# Nanobody variants against a resolvase-like protein from Kribbella

The target, a resolvase-like protein from Kribbella: MHVPATPALGFVSMSFVRNTGELLAIRRQLKAFATEHRLQITKVYVEEPGPPSAAFDLLESLLESDGQPLVVPTLHHLAAIGHPLKIRDHLRRCTHEVLIATMPAERTC

The starting nanobody, numbered sequentially rather than by an antibody scheme: QLQLVESGGGLVQAGGSMRLSCAASKNSRQYYLGWHRQAPGKQRELVAKIDRGGIEMADSVKGRFTISRDNTKNTVYLQMNSLKVEDTAVYYCAAFFPFFPAARWGQGTQVTVSS

The predicted pose of the binder on its target:
């Protein structure tokens, strides 16, 4: 009947975001995806251009969590951490699924 | 947010000793701490690291350098003995995760070994 939302973390690299308006749209996209999939994103880490900072904080929080998934707008954003496919695969081996926040599909039922 | 502050660098004569300190703003078992150095015109290289699994030392400093940790102060030390001119570099404290390239770096401290 009532299923609690699963905690999750979000990550966005500003290298793939053109401006503040696009960042706001991405945040809404992540929230909509989370709601649709019964997730609660407790924090979205935003990596600014320059020396990596938010990526370190994200990994610290994620690896300390008990299997929380990571939600990103596209896999390209993981480039702030390392090679995107390798980072995704390693996180999966560490029990952390990487979810891509796609637009909600139109319901047919 | 983790912050790392190095201290203890300076000028020393060849054959001398020096101790570097790195104070971490918090303690976590999710990452390891280490020392890297960058000599003029060279790439940054690992000097020593310490984690749950033990200590790793670069071959060039084995037998001369020692890394240790004071958990009550969240501080990691690099004891440098029998210093050589080629040890001249900026020494950086760093925090790394196993298997991830993400790192947090300190500001660095200059060590200069004169002949």
């Amino acid at each position: 009947m009532h299923v609690p939302a699963t905690p999750a973390l979000g990550f966005v690299s500003m290298s793939f975001v053109r401006n503040t308006g696009e960042l706001l749209a991405i945040r809404r996209q992540l929230k909509a995806f989370a709601t649709e999939h019964r997730l609660q994103i407790t924090k979205v880490y935003v990596e600014e251009p320059g020396p990596p900072s938010a990526a370190f904080d994200l990994l610290e929080s994620l690896l300390e969590s008990d299997g929380q998934p990571l939600v990103v707008p596209t896999l390209h954003h993981l480039a702030a951490i390392g090679h995107p496919l390798k980072i995704r695969d390693h996180l999966r081996r560490c029990t952390h699924e990487v979810l891509i926040a796609t637009m909600p599909a139109e319901r047919t039922c | 947010q983790l912050q790392l502050v190095e201290s203890g660098g300076g000028l020393v004569q060849a054959g001398g000793s020096m101790r570097l300190s790195c104070a971490a703003s918090k303690n976590s078992r999710q990452y390891y701490l280490g020392w890297h150095r960058q000599a003029p015109g060279k790439q940054r290289e690992l000097v020593a690291k310490i984690d749950r699994g033990g200590i790793e030392m670069a071959d060039s400093v084995k037998g001369r350098f020692t890394i240790s940790r004071d958990n009550t102060k969240n501080t990691v030390y690099l004891q440098m003995n029998s210093l050589k001119v080629e040890d001249t570099a900026v020494y950086y404290c760093a925090a790394f995760f196993p298997f991830f390239p993400a790192a947090r770096w300190g500001q660095g401290t200059q060590v200069t070994v004169s002949s």

Nothing here was measured; every structure and every effect on binding is a computed prediction.

## 1. Positions 31 and 100

The first variant had alanine in place of Tyr31 in CDR1 and proline in place of Phe100 in CDR3. Tyr31 had rested on the target's Phe56, while Phe100 had sat among target residues Leu59, Leu63, Ile87, His90 and Leu91. Put simply, the pair was predicted to make the binder stick far less tightly.

No reliable bound arrangement emerged. Removing two aromatic rings probably cost much hydrophobic packing, and proline may have distorted the loop, but the two effects could not be separated.

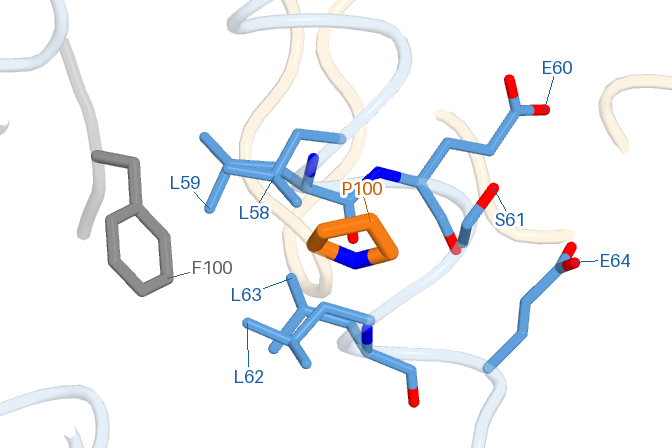
Proline (orange) in place of Phe100 (gray), overlaid on the parent's pose, with target residues Leu58 through Glu64 in blue. The close-ups each come from a single predicted structure, whose polar contacts are dashed; only those that persist from model to model count as bonds in the text.

## 2. Position 103

This variant had glutamate in place of Ala103, a CDR3 residue that only grazed the target's Phe56. The predicted call was enhanced binding, and Glu103 entered the parent sequence.

The glutamate merely brushed target residues Pro52 and Phe56, so its contacts did not explain the gain.

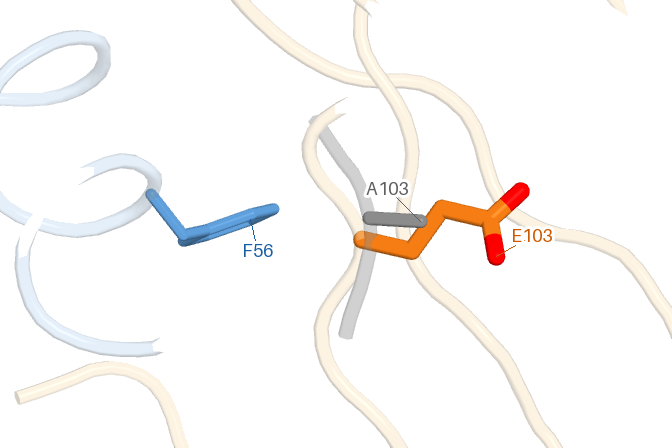
Glutamate in place of Ala103, with the target's Phe56.

## 3. Position 28

Next came arginine in place of Ser28 in CDR1, where the serine had hydrogen-bonded to the target's Glu64. The short version of the prediction was likely worse binding, and the parent sequence stood.

Arg28 lay against Glu64 and formed a salt bridge with it, while the binder's Gln1 lost its hydrogen bond to the target's Asp57. The new charge pair may not have repaid that loss and the cost of ordering a long, flexible side chain.

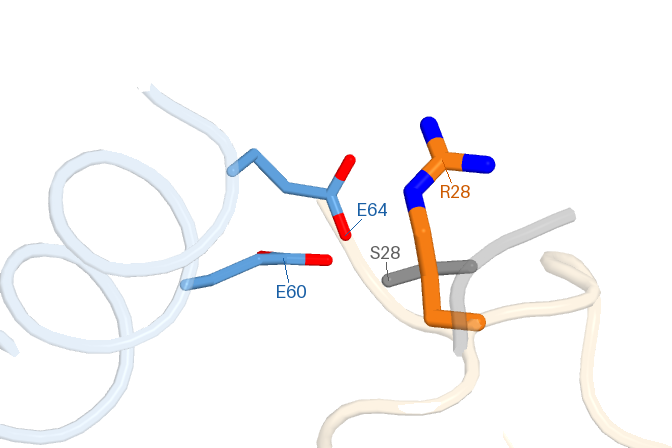
Arginine in place of Ser28, with target residues Glu60 and Glu64.

## 4. Position 97

The change here was serine in place of Phe97, whose ring reached from CDR3 across Phe56, Leu59, Glu60 and Leu63 on one face of a target helix. With serine, the modelled binder appeared to bind far less tightly, so Phe97 stayed.

The nanobody could no longer be placed with confidence. A small polar side chain presumably left that largely hydrophobic face uncovered.

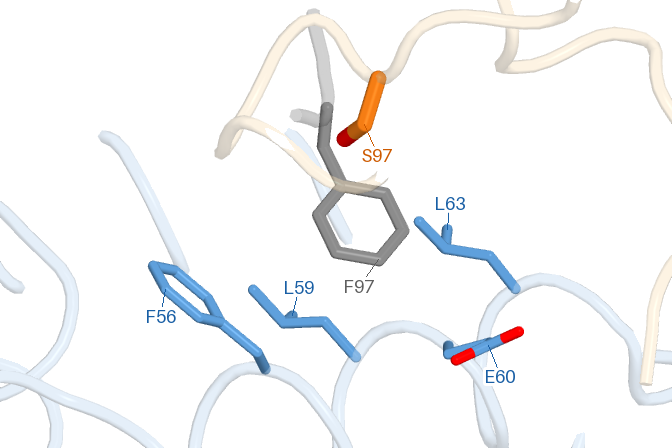
Serine in place of Phe97, with target residues Phe56, Leu59, Glu60 and Leu63.

## 5. Position 28

This variant put aspartate in place of Ser28, the hydrogen-bond partner of the target's Glu64. Put simply, aspartate made the binder stick less tightly in the prediction, and it was not kept.

Asp28 touched the target's Glu64, bringing its negative charge close to both that residue and Glu60, and the binder's Gln30 lost its packing against Glu64. Repulsion was the likely cause. Since arginine had also fallen short, the position seemed to suit a small, neutral hydrogen-bonding group better than either charge.

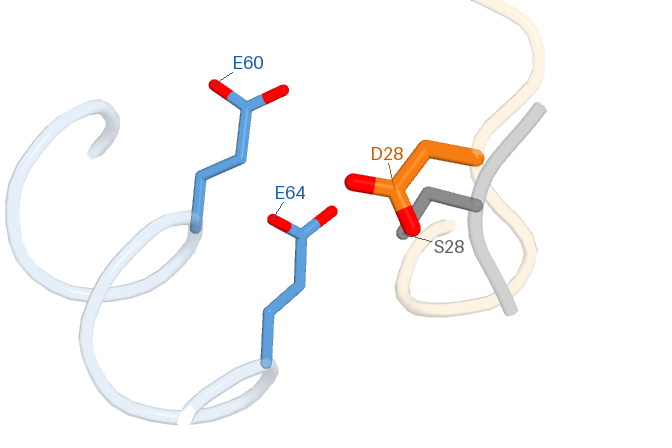
Aspartate in place of Ser28, with target residues Glu60 and Glu64.

## 6. Positions 95 and 104

Two CDR3 changes came together: leucine in place of Ala95 and histidine in place of Arg104. Both original residues had touched the target's Phe56, and Arg104 had also made a salt bridge to target Asp57 and a hydrogen bond to the backbone of target Ser53. The computed call was greatly reduced binding, and neither change was retained.

There was no trustworthy complex to inspect. Leucine may have crowded Phe56, and histidine lacks arginine's reach and dependable charge; either or both could have been responsible.

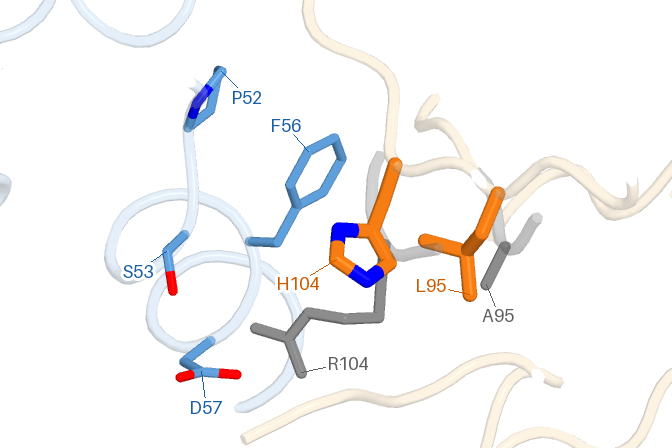
Leucine in place of Ala95 and histidine in place of Arg104, with target residues Pro52, Ser53, Phe56 and Asp57.

## 7. Position 104

Aspartate in place of Arg104 altered, on its own, the residue that engaged the target's Ser53, Phe56 and Asp57. In short, much worse binding was expected, and the parent sequence kept its arginine.

The model gave no settled binding mode. Reversing the charge would have removed the salt bridge and set a carboxylate near Asp57, on a side chain probably too short to reach Ser53.

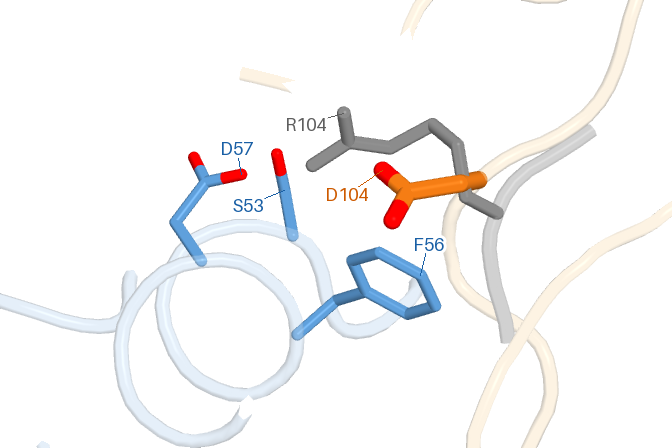
Aspartate in place of Arg104, overlaid on the parent's pose, with target residues Ser53, Phe56 and Asp57.

## 8. Position 95

This variant carried phenylalanine in place of Ala95, which had sat against the target's Phe56. With phenylalanine, the binder appeared in the prediction to hold the target far less tightly, and Ala95 remained.

No convincing docked structure resulted. I suspect there was room for little more than a methyl group beside Phe56, which would also fit the earlier variant containing Leu95.

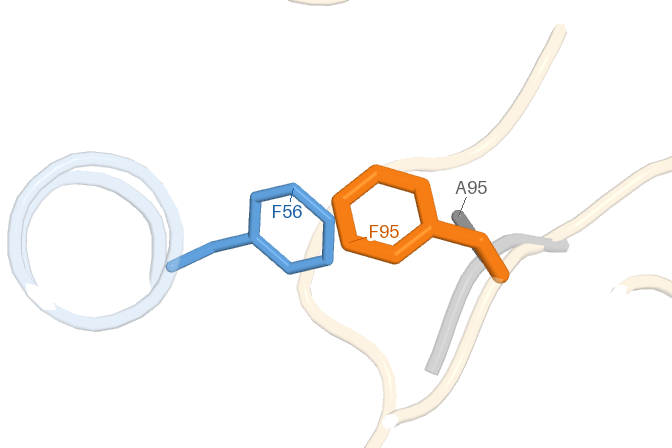
Phenylalanine in place of Ala95, overlaid on the parent's pose, with the target's Phe56.

## 9. Position 100

Next was isoleucine in place of Phe100, the ring lodged among the target's Leu59, Leu63, Ile87, His90 and Leu91. Put simply, isoleucine was computed to loosen the binder's hold, so the parent sequence was unchanged.

On the target, Ile100 kept Leu59 and Ile87 and picked up Ile81, but gave up Leu63, His90 and Leu91. Elsewhere, binder Phe99 reached target Leu63 and binder Leu2 gained a backbone hydrogen bond to target Glu60, while binder Ser28 lost its bond to target Glu64. Hydrophobicity alone seemed insufficient without the span of the ring.

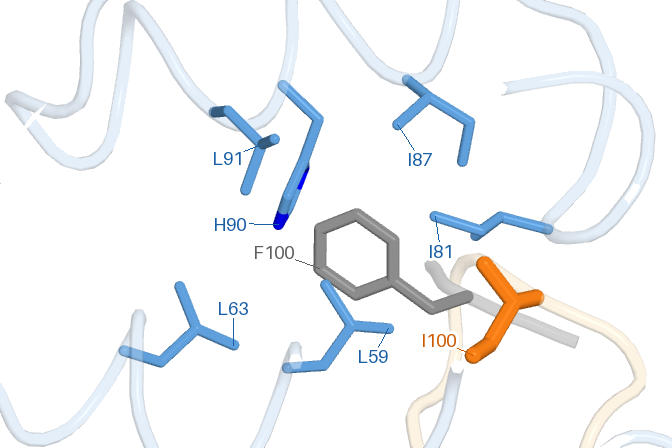
Isoleucine in place of Phe100, with target residues Leu59, Leu63, Ile81, Ile87, His90 and Leu91.

## 10. Position 99

This variant had leucine in place of Phe99, a CDR3 residue in only glancing contact with the target's His90. The prediction came out as enhanced binding, and Leu99 joined the parent sequence.

Leu99 settled against His90 and made a backbone hydrogen bond to it, although the binder's Gln1 lost its bond to the target's Asp57. The smaller side chain probably let the loop approach the histidine more closely.

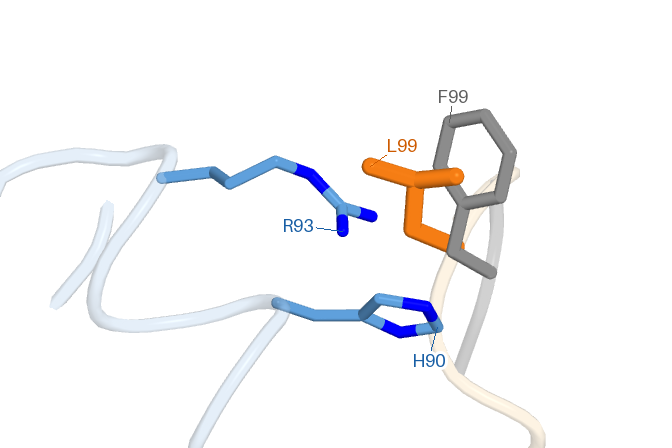
Leucine in place of Phe99, with target residues His90 and Arg93.

## 11. Position 104

Here the change was asparagine in place of Arg104, which had lain on the target's Phe56 and bonded to its Ser53 and Asp57. The short version for asparagine was far worse predicted binding, and it was dropped.

The bound geometry was too uncertain to read. Because asparagine is neutral, repulsion was unlikely to be the whole story with aspartate; losing arginine's length and positive charge seemed damaging enough.

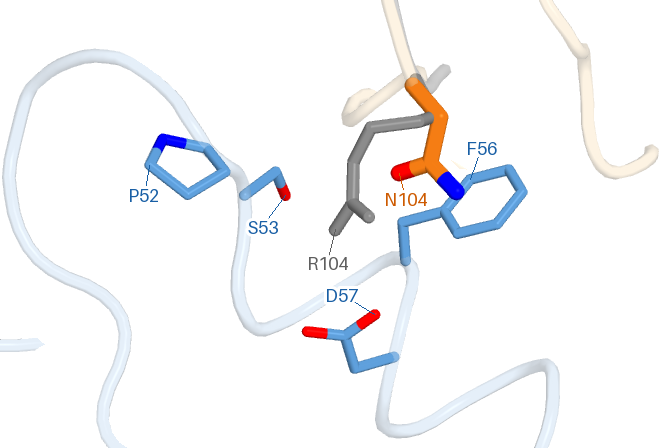
Asparagine in place of Arg104, overlaid on the parent's pose, with target residues Pro52, Ser53, Phe56 and Asp57.

## 12. Position 102

This variant put valine in place of Ala102 in CDR3, where the alanine had only skimmed the target's Ala55, Phe56 and Leu59. With valine, the modelled binder appeared to bind more tightly, and the change was carried forward.

Val102 packed against all of those residues, as well as target Pro52 and Ile81, and the binder's Phe100 now also met Ile81. The two extra methyl groups apparently occupied a hydrophobic hollow that alanine had left underfilled.

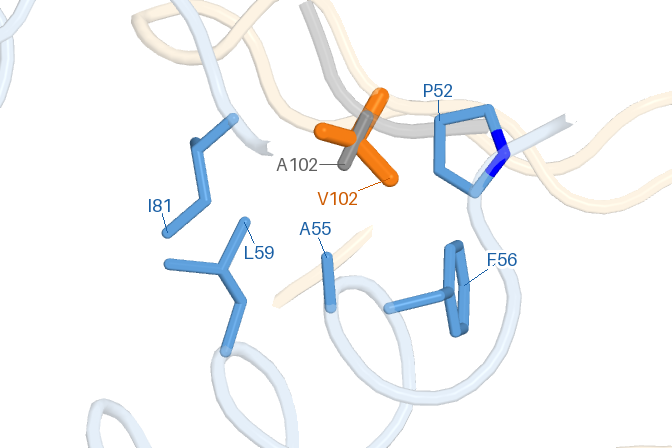
Valine in place of Ala102, with target residues Pro52, Ala55, Phe56, Leu59 and Ile81.

## 13. Position 101

Next came leucine in place of Pro101, a CDR3 residue that made only light contact with the target's Ile81, Gly82 and Ile87. Put simply, leucine was predicted to make the binder stick much less tightly, so the proline stayed.

Leu101 formed a main-chain hydrogen bond with the backbone of Ile81 and lay against Gly82, but the binder's Phe100 came away from the target's Leu63. The proline probably mattered for loop shape, holding its neighbour in position despite touching little itself.

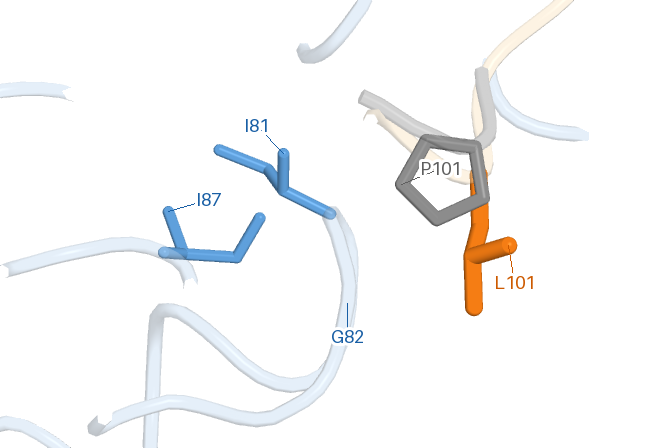
Leucine in place of Pro101, with target residues Ile81, Gly82 and Ile87.

## 14. Position 97

Tyrosine in place of Phe97 added a hydroxyl to the ring that covered the target's Phe56, Leu59, Glu60 and Leu63. The predicted call was reduced binding, and the parent sequence kept phenylalanine.

Tyr97 had the same partners, but the surroundings shifted. The binder's Gln30 and Tyr31 lost their packing against target Leu63 and Phe56, respectively. In exchange, binder Gln1 met target Asp57, and target Glu60 gained packing from binder Lys26 and a backbone hydrogen bond from binder Leu2. The hydroxyl may have nudged CDR1 off the hydrophobic surface.

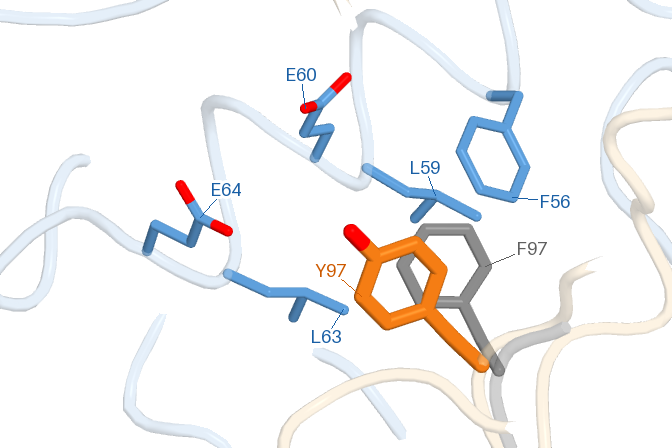
Tyrosine in place of Phe97, with target residues Phe56, Leu59, Glu60, Leu63 and Glu64.

## 15. Position 102

This variant had asparagine in place of Val102, which had nestled among the target's Pro52, Ala55, Phe56, Leu59 and Ile81. In brief, the model pointed to far worse binding, and Val102 was retained.

No dependable complex was obtained. An amide in that nonpolar hollow would probably have shed its water without finding good hydrogen-bond partners.

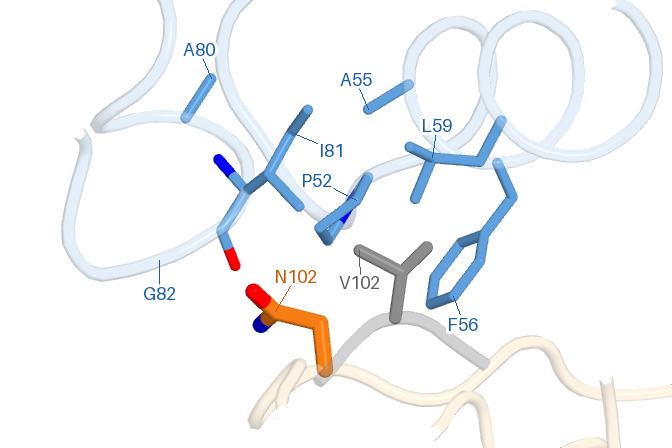
Asparagine in place of Val102, with target residues including Pro52, Ala55, Phe56, Leu59 and Ile81.

## 16. Positions 29 and 31

Two CDR1 changes were combined: serine in place of Arg29 and arginine in place of Tyr31. Arg29 had made no consistent contact, whereas Tyr31 had leaned on the target's Phe56 and Glu60. With both changes, the binder appeared in the prediction to bind more tightly, and both entered the parent sequence.

Ser29 hydrogen-bonded to the target's Glu64 through both side chain and backbone, and the binder's Gln30 traded packing on Glu64 for a backbone hydrogen bond. Arg31 still covered Phe56 and formed a salt bridge with Glu60, while the binder's Lys26 lost its own. This network plausibly suited the acidic side of the helix, though neither change could be credited alone.

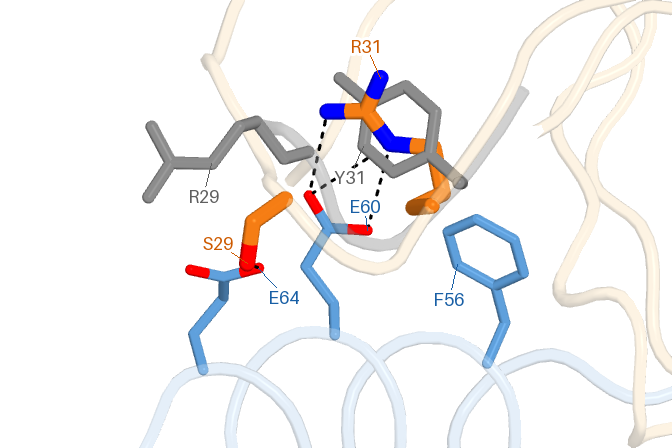
Serine in place of Arg29 and arginine in place of Tyr31, with target residues Phe56, Glu60 and Glu64.

## 17. Position 104

The next change was phenylalanine in place of Arg104. The arginine now bonded to both the side chain and backbone of the target's Ser53, besides contacting its Phe56 and Asp57. Put simply, phenylalanine was expected to weaken the binder's hold greatly, and it was not adopted.

The binder found no well-defined position. A ring might have packed against Phe56, but could supply neither the salt bridge nor the hydrogen bonds, so bulk seemed no substitute for the guanidinium group.

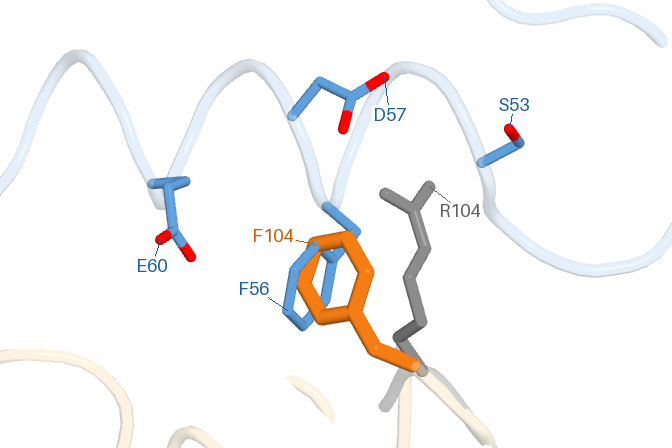
Phenylalanine in place of Arg104, overlaid on the parent's pose, with target residues Ser53, Phe56, Asp57 and Glu60.

## 18. Position 30

This variant had serine in place of Gln30, a CDR1 residue that rested on the target's Leu63 and made a backbone hydrogen bond to its Glu64. The computed call was essentially unchanged binding, and the parent sequence kept Gln30.

Ser30 preserved both contacts and added a hydrogen bond to the backbone of Leu63. The position's contribution probably depended little on glutamine's longer side chain.

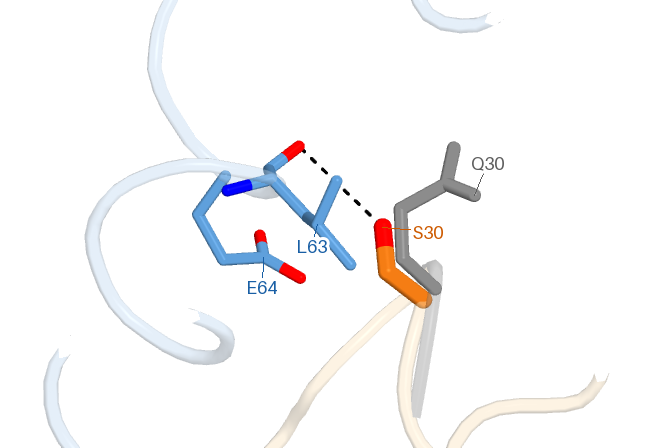
Serine in place of Gln30, with target residues Leu63 and Glu64.

## The resulting design and what the target wants

The best design carried Ser29, Arg31, Leu99, Val102 and Glu103, and was predicted to bind far better than the start.

Its sequence: QLQLVESGGGLVQAGGSMRLSCAASKNSSQRYLGWHRQAPGKQRELVAKIDRGGIEMADSVKGRFTISRDNTKNTVYLQMNSLKVEDTAVYYCAAFFPLFPVERWGQGTQVTVSS

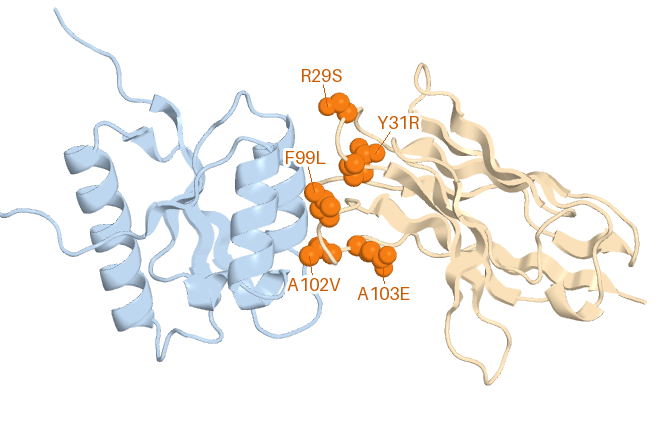
The whole final complex, with the target in pale blue, the binder in pale orange and the side chains that differ from the start as orange spheres.

The predictions favored a hydrophobic CDR3 fitted closely to the target's Phe56, Leu59, Leu63, Ile81, Ile87 and Leu91. On the binder, that meant phenylalanine at 97 and 100, a compact nonpolar valine at 102, a small alanine at 95 and proline at 101, probably for loop shape. Leucine was preferred at 99, against the target's His90, and glutamate at 103 for no evident structural reason.

Around that core, they favored partners for the target's acidic residues. The binder's Arg104, paired with target Asp57 and Ser53, tolerated none of the replacements tried. In CDR1, Ser28 and the jointly introduced Ser29 and Arg31 supplied hydrogen bonds to target Glu64 and a salt bridge to target Glu60, while position 30 accepted glutamine or serine.

The predictions argued against either charge at binder position 28, bulk at 95, serine or even an added ring hydroxyl at 97, a smaller side chain at 100, leucine at 101, a polar amide at 102 and giving up the arginine at 104.